Student: The site centers on a phenylalanine presented by a helix of the target, a peptidoglycan binding-like domain-containing protein from an unclassified Mesorhizobium. The binder is a nanobody, numbered sequentially along its chain.

Target: MSAPLTTLPGNANKFKEIVLQVQFAMLAYGYYTGELDGTMNPEMRTGLTKLQSDYNLKVTGTITPETLNALRVVAQ

Starting binder: QVQLQESGGGSVQAGGSLRLSCVASGSISSFSAMDWYRQAPGKQRELVAGITSEDRTIYGDFVKGRFTISRDNAKNTVYLQMDSLKPEDTAVYYCAARRPIPGRPPDEYWGHGTQVTVSS

Predicted starting complex, target first:
Amino acid sequence: MSAPLTTLPGNANKFKEIVLQVQFAMLAYGYYTGELDGTMNPEMRTGLTKLQSDYNLKVTGTITPETLNALRVVAQ
Amino acid sequence: QVQLQESGGGSVQAGGSLRLSCVASGSISSFSAMDWYRQAPGKQRELVAGITSEDRTIYGDFVKGRFTISRDNAKNTVYLQMDSLKPEDTAVYYCAARRPIPGRPPDEYWGHGTQVTVSS
Repeated sequence: MSAPLTTLPGNANKFKEIVLQVQFAMLAYGYYTGELDGTMNPEMRTGLTKLQSDYNLKVTGTITPETLNALRVVAQ
Repeated sequence: QVQLQESGGGSVQAGGSLRLSCVASGSISSFSAMDWYRQAPGKQRELVAGITSEDRTIYGDFVKGRFTISRDNAKNTVYLQMDSLKPEDTAVYYCAARRPIPGRPPDEYWGHGTQVTVSS
């Protein structure tokens, strides 16, 4: 899994909320069409690689701090 | 320059309802997403609800079906209907909007906030 969420260990509910917000942003910007359920899935991973490439970020297919900042998602 | 103005806040007893409005100075159809956030004293700002230009929605976990986000493109307005209000919903509520930019992160815009106070 992505390393960016290690700053809040033991906060599974916080991770789900972050994934949900990332899914919403990706849907709004045309990178995701799946469920807004707060669960990482293959479609989301594919959308993340495309978004990271388009935004000139490191292409990881995972939620990174740089990706959260670019999507304006609060990682708290 | 985009300007967002919130209204509809105020004081209400627990169990009551309020409807917040956020009016944009430009067409809201140009935003890919519009959101409501809140911040209570001593707490971090948190997402309440979001809506896309295709009317897809999300809600913060604490909402539990009590709030509904909607939009009216003709009035350039996004609404937050808040029902079954609790004292813990007391906060300043902020409207935010996101405009896509090809090949880079979207621009974001914020209103000045409207106070909601729920007394027990």

Where do they meet?

Tutor: That phenylalanine is the target's F24, which lies against the binder's A33 in CDR1 and T52 and I58 in CDR2. CDR3 reaches the target's Y29, Y55 and R72. Every structure and binding outcome here comes from prediction, not measurement. Each mutant is made from the best design so far, the incumbent.

Student: Tell me whether E to N at position 108 leaves the binder binding better or worse than the starting design.

Tutor: Better, by prediction, so it becomes the incumbent. This CDR3 residue loses its negative charge but still rests against the target's R72. Elsewhere, the binder's S32 gains a hydrogen bond to the backbone of target A28, and its R98 gains one to target Y29. The benefit may therefore be indirect, through how the loops settle.

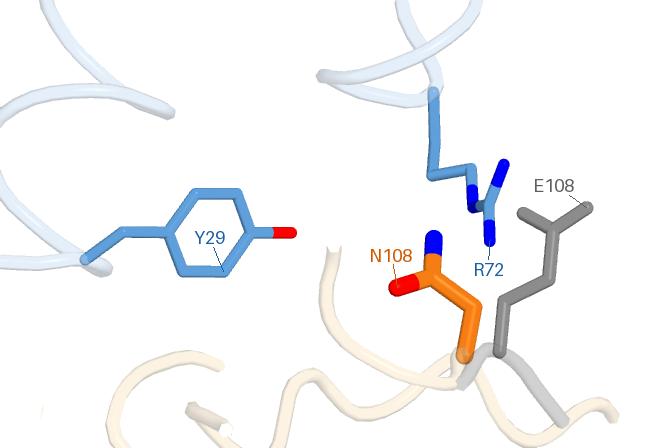
E to N at position 108 near target Y29 and R72, with the old side chain gray, the new one orange and target residues blue. Only one of the repeated predictions is pictured each time, with dashes for its possible hydrogen bonds; a bond that most other predictions lack is treated as absent in the text.

Student: How does a mutant with I to W at position 51, R to M at 98 and G to S at 103 stack up?

Tutor: Far behind in predicted binding, with no reliable pose. In the incumbent, I51 and G103 only graze the target, while R98 hydrogen-bonds to its Y29 and L71 backbone. Methionine cannot replace those bonds, but any of the mutations could be responsible.

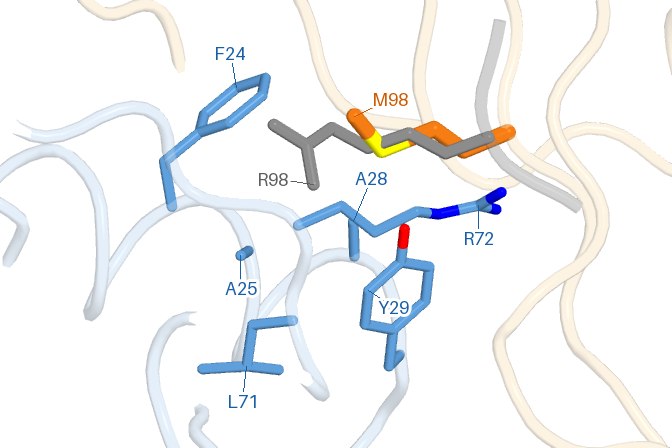
R to M at position 98, with target F24, Y29, L71 and R72.

Student: Would R to Y at position 56 with N to D at 108 hurt the binder's grip?

Tutor: Yes, it is predicted to weaken it. In CDR2, tyrosine keeps arginine's contact with target L27 but loses L36 and a hydrogen bond to the G34 backbone. The binder's D108 does form a salt bridge with target R72, so an attractive charge pair is no guarantee of a better design.

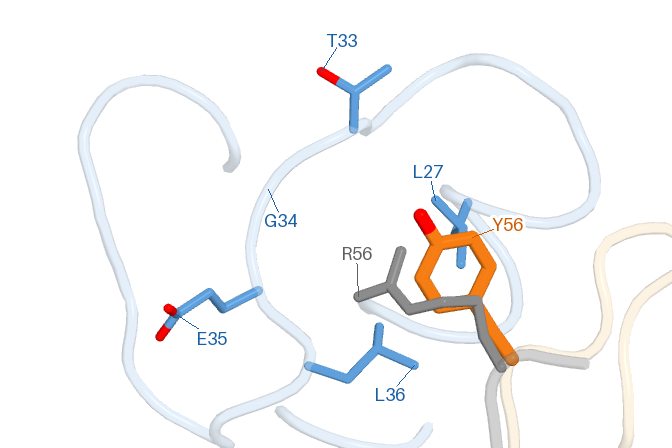
R to Y at position 56, with target L27, G34 and L36.

Student: Would D to F at position 35 with P to Y at 106 be a gain or a loss?

Tutor: A predicted loss, and the pose changes. The binder's F35 meets target F24, L27 and A28, where aspartate hardly reached F24. But its P106 had nestled against target Y29 and Y55, with a backbone hydrogen bond to R72, and tyrosine ends up by G30 and T33 instead. Proline's compact ring may help seat CDR3.

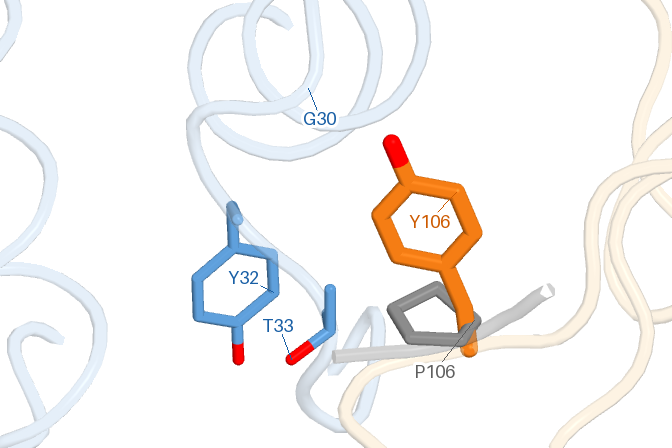
P to Y at position 106 near target G30, Y32 and T33, with the old binder laid onto the new pose.

Student: Is G to F at position 50, R to W at 104 and N to E at 108 an upgrade?

Tutor: No, a steep predicted downgrade, without a trustworthy pose. The binder's G50 only brushes target F24, and its R104 only brushes target Y55. Large rings may not fit there, though this mutant also undoes the helpful change at 108.

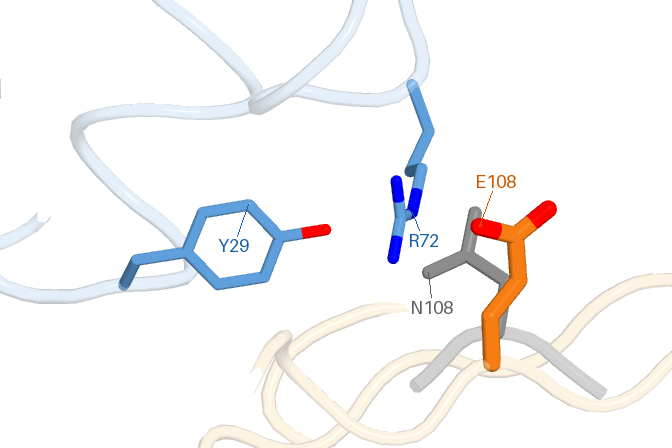
N to E at position 108 near target Y29 and R72, with the mutant laid onto the earlier design's pose.

Student: Tell me whether R to E at position 98, alone, makes binding better or worse.

Tutor: Far worse, as modelled. Glutamate still touches target Y29, but the hydrogen bonds to Y29 and the L71 backbone disappear, and the binder's I58 loses target L36. This incumbent seems to rely on arginine as a donor, a job glutamate cannot do.

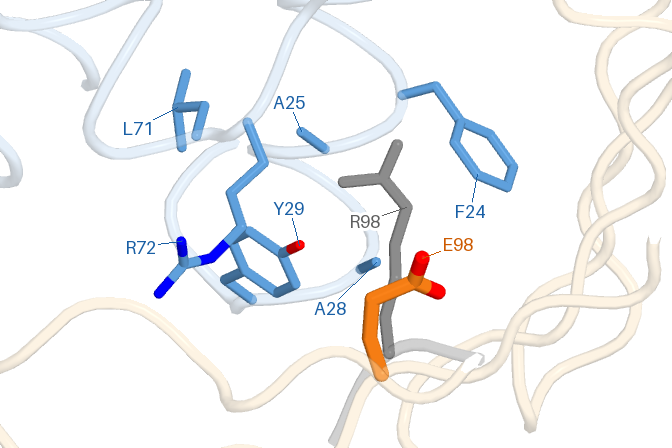
R to E at position 98, with target F24, Y29, L71 and R72.

Student: How does T to S at position 52, I to Y at 58 and R to I at 98 compare with the incumbent?

Tutor: Behind it, in the prediction. The binder's Y58 gains a hydrogen bond to target E17 and contact with Q21, while leaving L36. Serine, a methyl group short of threonine, nearly loses target F24 and L27, and isoleucine gives up the hydrogen bonds at 98. Those losses may outweigh what tyrosine adds.

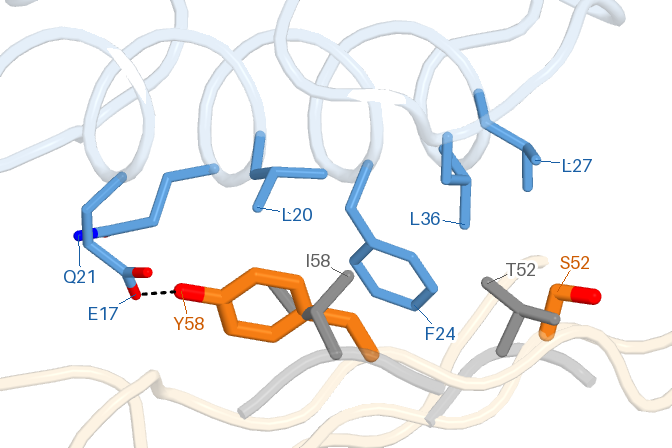
I to Y at position 58 and T to S at 52, with target E17, L20, Q21, F24 and L27.

Student: Would S to T at position 32 with T to M at 52 hurt the grip?

Tutor: Yes, severely, the prediction says. The binder's M52 adds target A28 to F24 and L27. However, its T32 lacks serine's hydrogen bond to the A28 backbone, and its R98 loses the bond to target Y29. Extra bulk may disturb the fit along this helix.

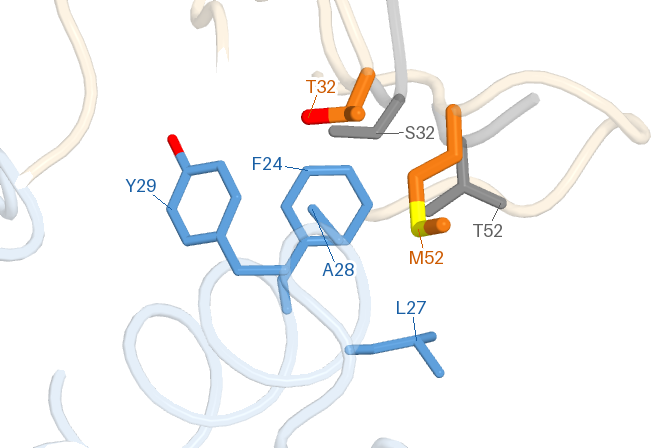
T to M at position 52 and S to T at 32, with target F24, L27, A28 and Y29.

Student: Would R to P at position 56 with R to K at 104 be a gain or a loss?

Tutor: A computed loss. Lysine skims target Y55 just as arginine does. Proline keeps target L27 but, like tyrosine earlier, loses L36 and the G34 backbone bond, making position 56 the likelier cause.

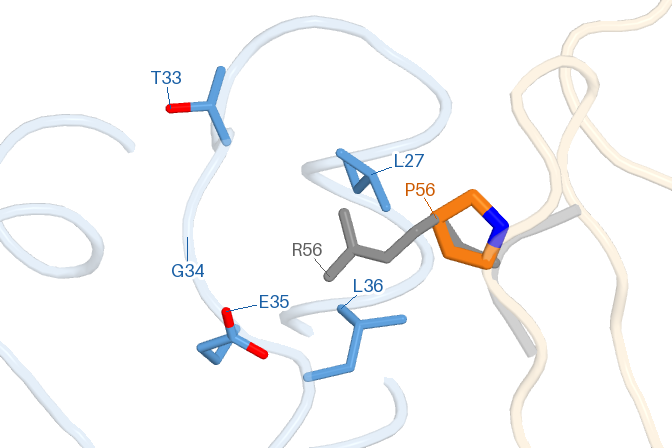
R to P at position 56, with target L27, G34 and L36.

Student: Is G to N at position 50 with N to R at 108 an upgrade?

Tutor: No, a large predicted downgrade, and no dependable pose emerges. Asparagine adds a side chain close to target F24, and arginine puts a positive charge by target R72. Crowding and repulsion are both plausible, but cannot be separated here.

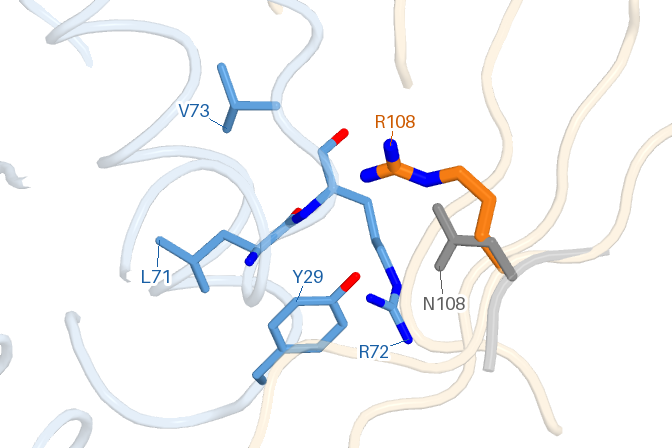
N to R at position 108 near target Y29 and R72, with the mutant laid onto the earlier design's pose.

Student: Tell me whether S to Y at position 32, D to M at 35 and P to W at 106 bind better or worse.

Tutor: Far worse by prediction, in a different pose. The binder's Y32 leaves target A28 and hydrogen-bonds to target E35. Methionine meets target F24, but tryptophan finds no stable contact where proline had held Y29, Y55 and R72. Both mutants that change 35 and 106 together shift the pose, so neither position can be singled out.

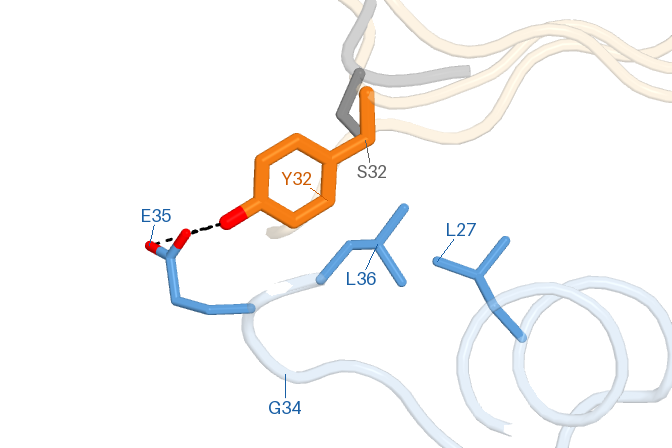
S to Y at position 32 near target L27, G34, E35 and L36, with the old binder laid onto the new pose.

Student: How does S to I at position 32 with R to T at 104 stack up?

Tutor: Well behind in modelled binding. Threonine remains marginal at target Y55. Isoleucine touches target A28 and Y29 but has no hydroxyl for the A28 backbone. Every replacement of the binder's S32 has lost that bond, though always alongside other mutations.

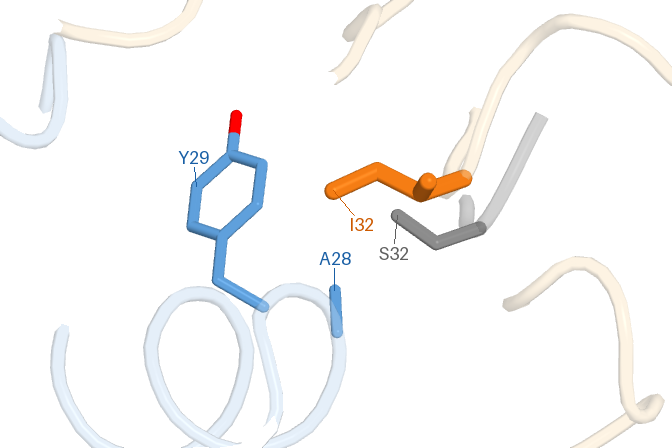
S to I at position 32, with target A28 and Y29.

Student: Would A to K at position 33 with I to L at 58 hurt the grip?

Tutor: No, it should improve it by prediction, and this becomes the incumbent. Alanine reached only target F24, whereas lysine also lies along A25, A28 and Y29, probably using its long hydrocarbon stem. Leucine trades target L36 for Q21, keeping L20 and F24.

The hydrogen bonds shift too. The binder's framework Y37 gains one to the target's V74 backbone and its R98 gains one to the R72 backbone, while its S32 and R56 lose theirs. Credit belongs to the pair of mutations.

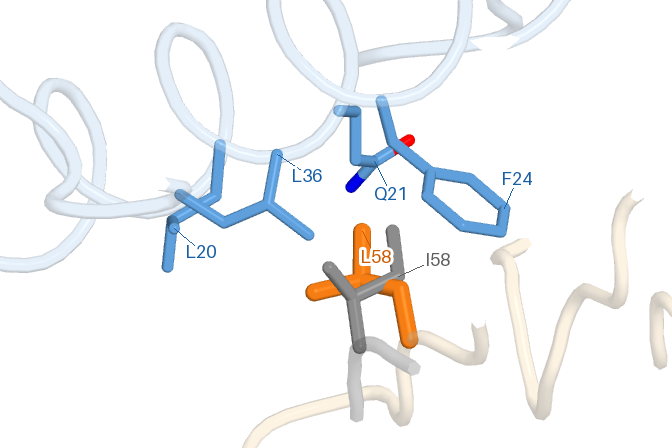
I to L at position 58, with target L20, Q21, F24 and L36.

Student: On this incumbent, would R to E at position 98 be a gain or a loss?

Tutor: Neither; predicted binding is about level, so arginine stays. Glutamate loses the bond to the target's R72 backbone but keeps contact with Y29 and R72. The same mutation was very costly before, so perhaps the rearranged interface depends less on this position.

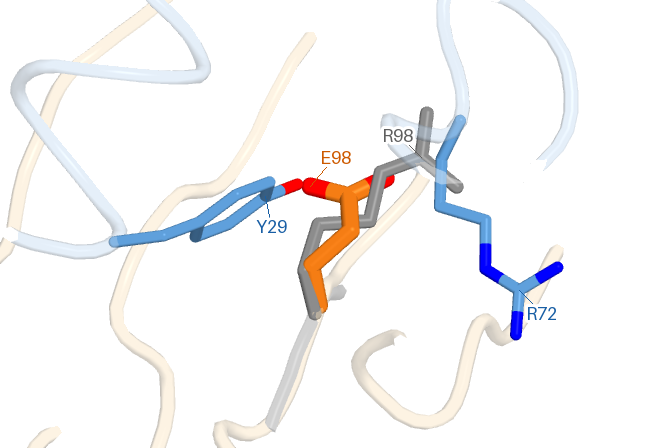
R to E at position 98, with target Y29 and R72.

Student: Is L to G at position 58 an upgrade?

Tutor: No, a major predicted downgrade. Leucine covers target L20, Q21 and F24, while glycine scarcely reaches F24, and the binder's K33 also slips off target Y29. This lone mutation suggests that the largely hydrophobic patch needs covering.

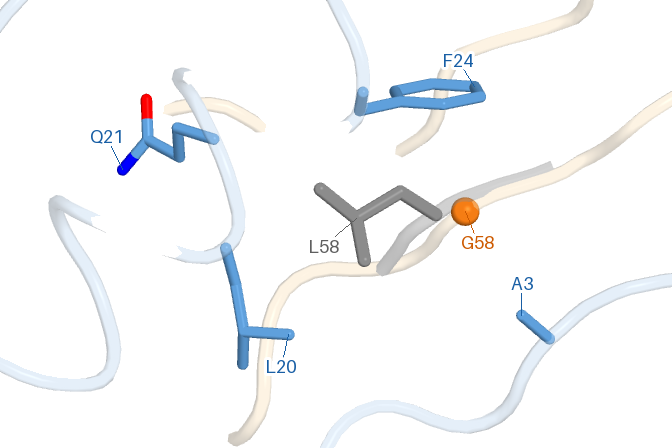
L to G at position 58, with target L20, Q21 and F24.

Student: Tell me whether K to A at position 33, L to I at 58 and G to P at 103 leave binding better or worse.

Tutor: Much worse, as computed. Alanine retreats to target F24 alone, isoleucine swaps Q21 back for L36, and the bonds to the target's V74 and R72 backbones vanish. Proline adds contact with target Y55, but the mutant still trails, consistent with the earlier pair mattering.

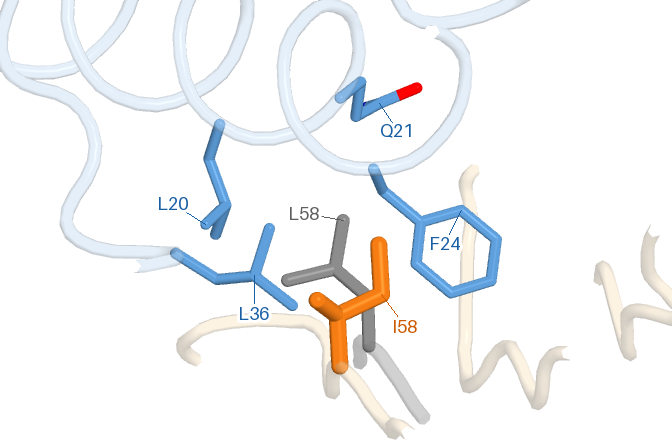
L to I at position 58, with target L20, Q21, F24 and L36.

Student: How does R to E at position 98, P to K at 100 and G to M at 103 stack up?

Tutor: Ahead in predicted binding, making it the incumbent. The binder's K100 reaches target Y29, where proline had no lasting contact, and its M103 rests against target D54, which glycine only skimmed. E98 stays by target Y29 and R72 without the backbone bond. Since that mutation was neutral alone, the gain probably involves one or both of the others.

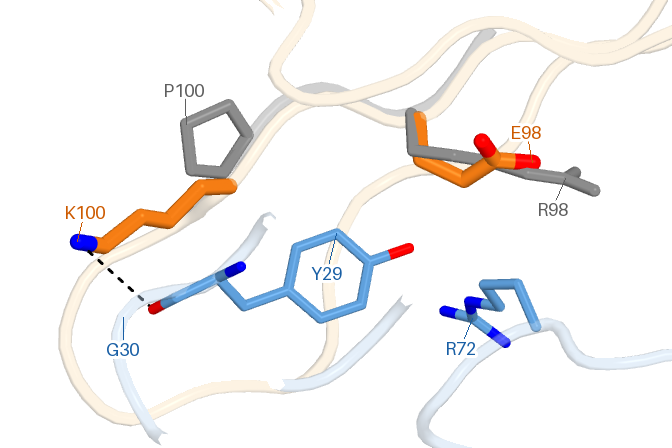
R to E at position 98 and P to K at 100, with target Y29, G30 and R72.

Student: Would K to I at position 33, T to M at 57 and P to M at 105 hurt the grip?

Tutor: Yes, weaker binding is expected. Isoleucine touches the same target residues as lysine, position 57 stays peripheral, and M105 adds target R72 to Y55 and A70. Those contacts don't explain the drop. Elsewhere, though, the binder's Y37 loses its bond to target V74, and its T52 leaves target A28.

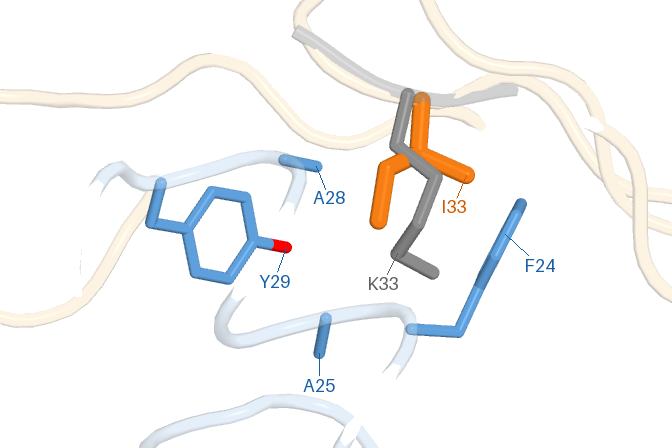
K to I at position 33, with target F24, A25, A28 and Y29.

Student: Would K to Y at position 100 with N to E at 108 be a gain or a loss?

Tutor: A large predicted loss. Tyrosine keeps target Y29, adds Y55 and hydrogen-bonds to Y31, while glutamate stays against R72. CDR3 gains other hydrogen bonds too, but the binder's K33 loses target Y29 and its Y37 leaves V74 entirely. Gains in one loop may come at the expense of the wider fit.

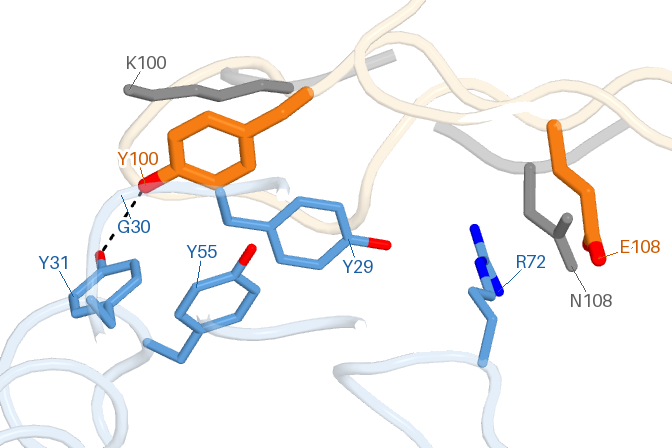
K to Y at position 100 and N to E at 108, with target Y29, Y31, Y55 and R72.

Student: Which design is best overall?

Tutor: The incumbent carrying K33, L58, E98, K100, M103 and N108. It is predicted to bind far better than the start, with a confidently modelled interface.

Final binder: QVQLQESGGGSVQAGGSLRLSCVASGSISSFSKMDWYRQAPGKQRELVAGITSEDRTLYGDFVKGRFTISRDNAKNTVYLQMDSLKPEDTAVYYCAAERKIPMRPPDNYWGHGTQVTVSS

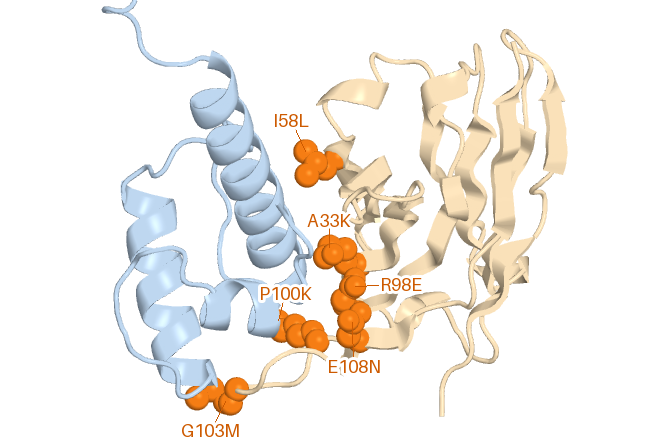
The whole final complex, with the target pale blue, the binder pale orange and side chains that differ from the start as orange spheres.

Student: So what does this target want from a binder?

Tutor: The predictions favor covering the helix face around target F24, with leucine at binder position 58 over L20, Q21 and F24, threonine at 52, and a long lysine at 33 stretching to Y29. In CDR3, they favor neutral asparagine at 108 beside target R72, proline at 106 against Y29 and Y55, and the long side chains of K100 and M103 together. The binder's Y37 bond to the target's V74 backbone accompanies the best designs, while position 98 takes arginine or glutamate only once K33 and L58 are present.

The clearest thing to avoid is stripping the side chain from 58. Charge at 108, larger residues at 32 or 50, aromatics at 106 and replacing R56 also fare poorly, though mostly in combined mutants. The predictions do not favor a new salt bridge or aromatic contact when it comes with losses across the existing interface.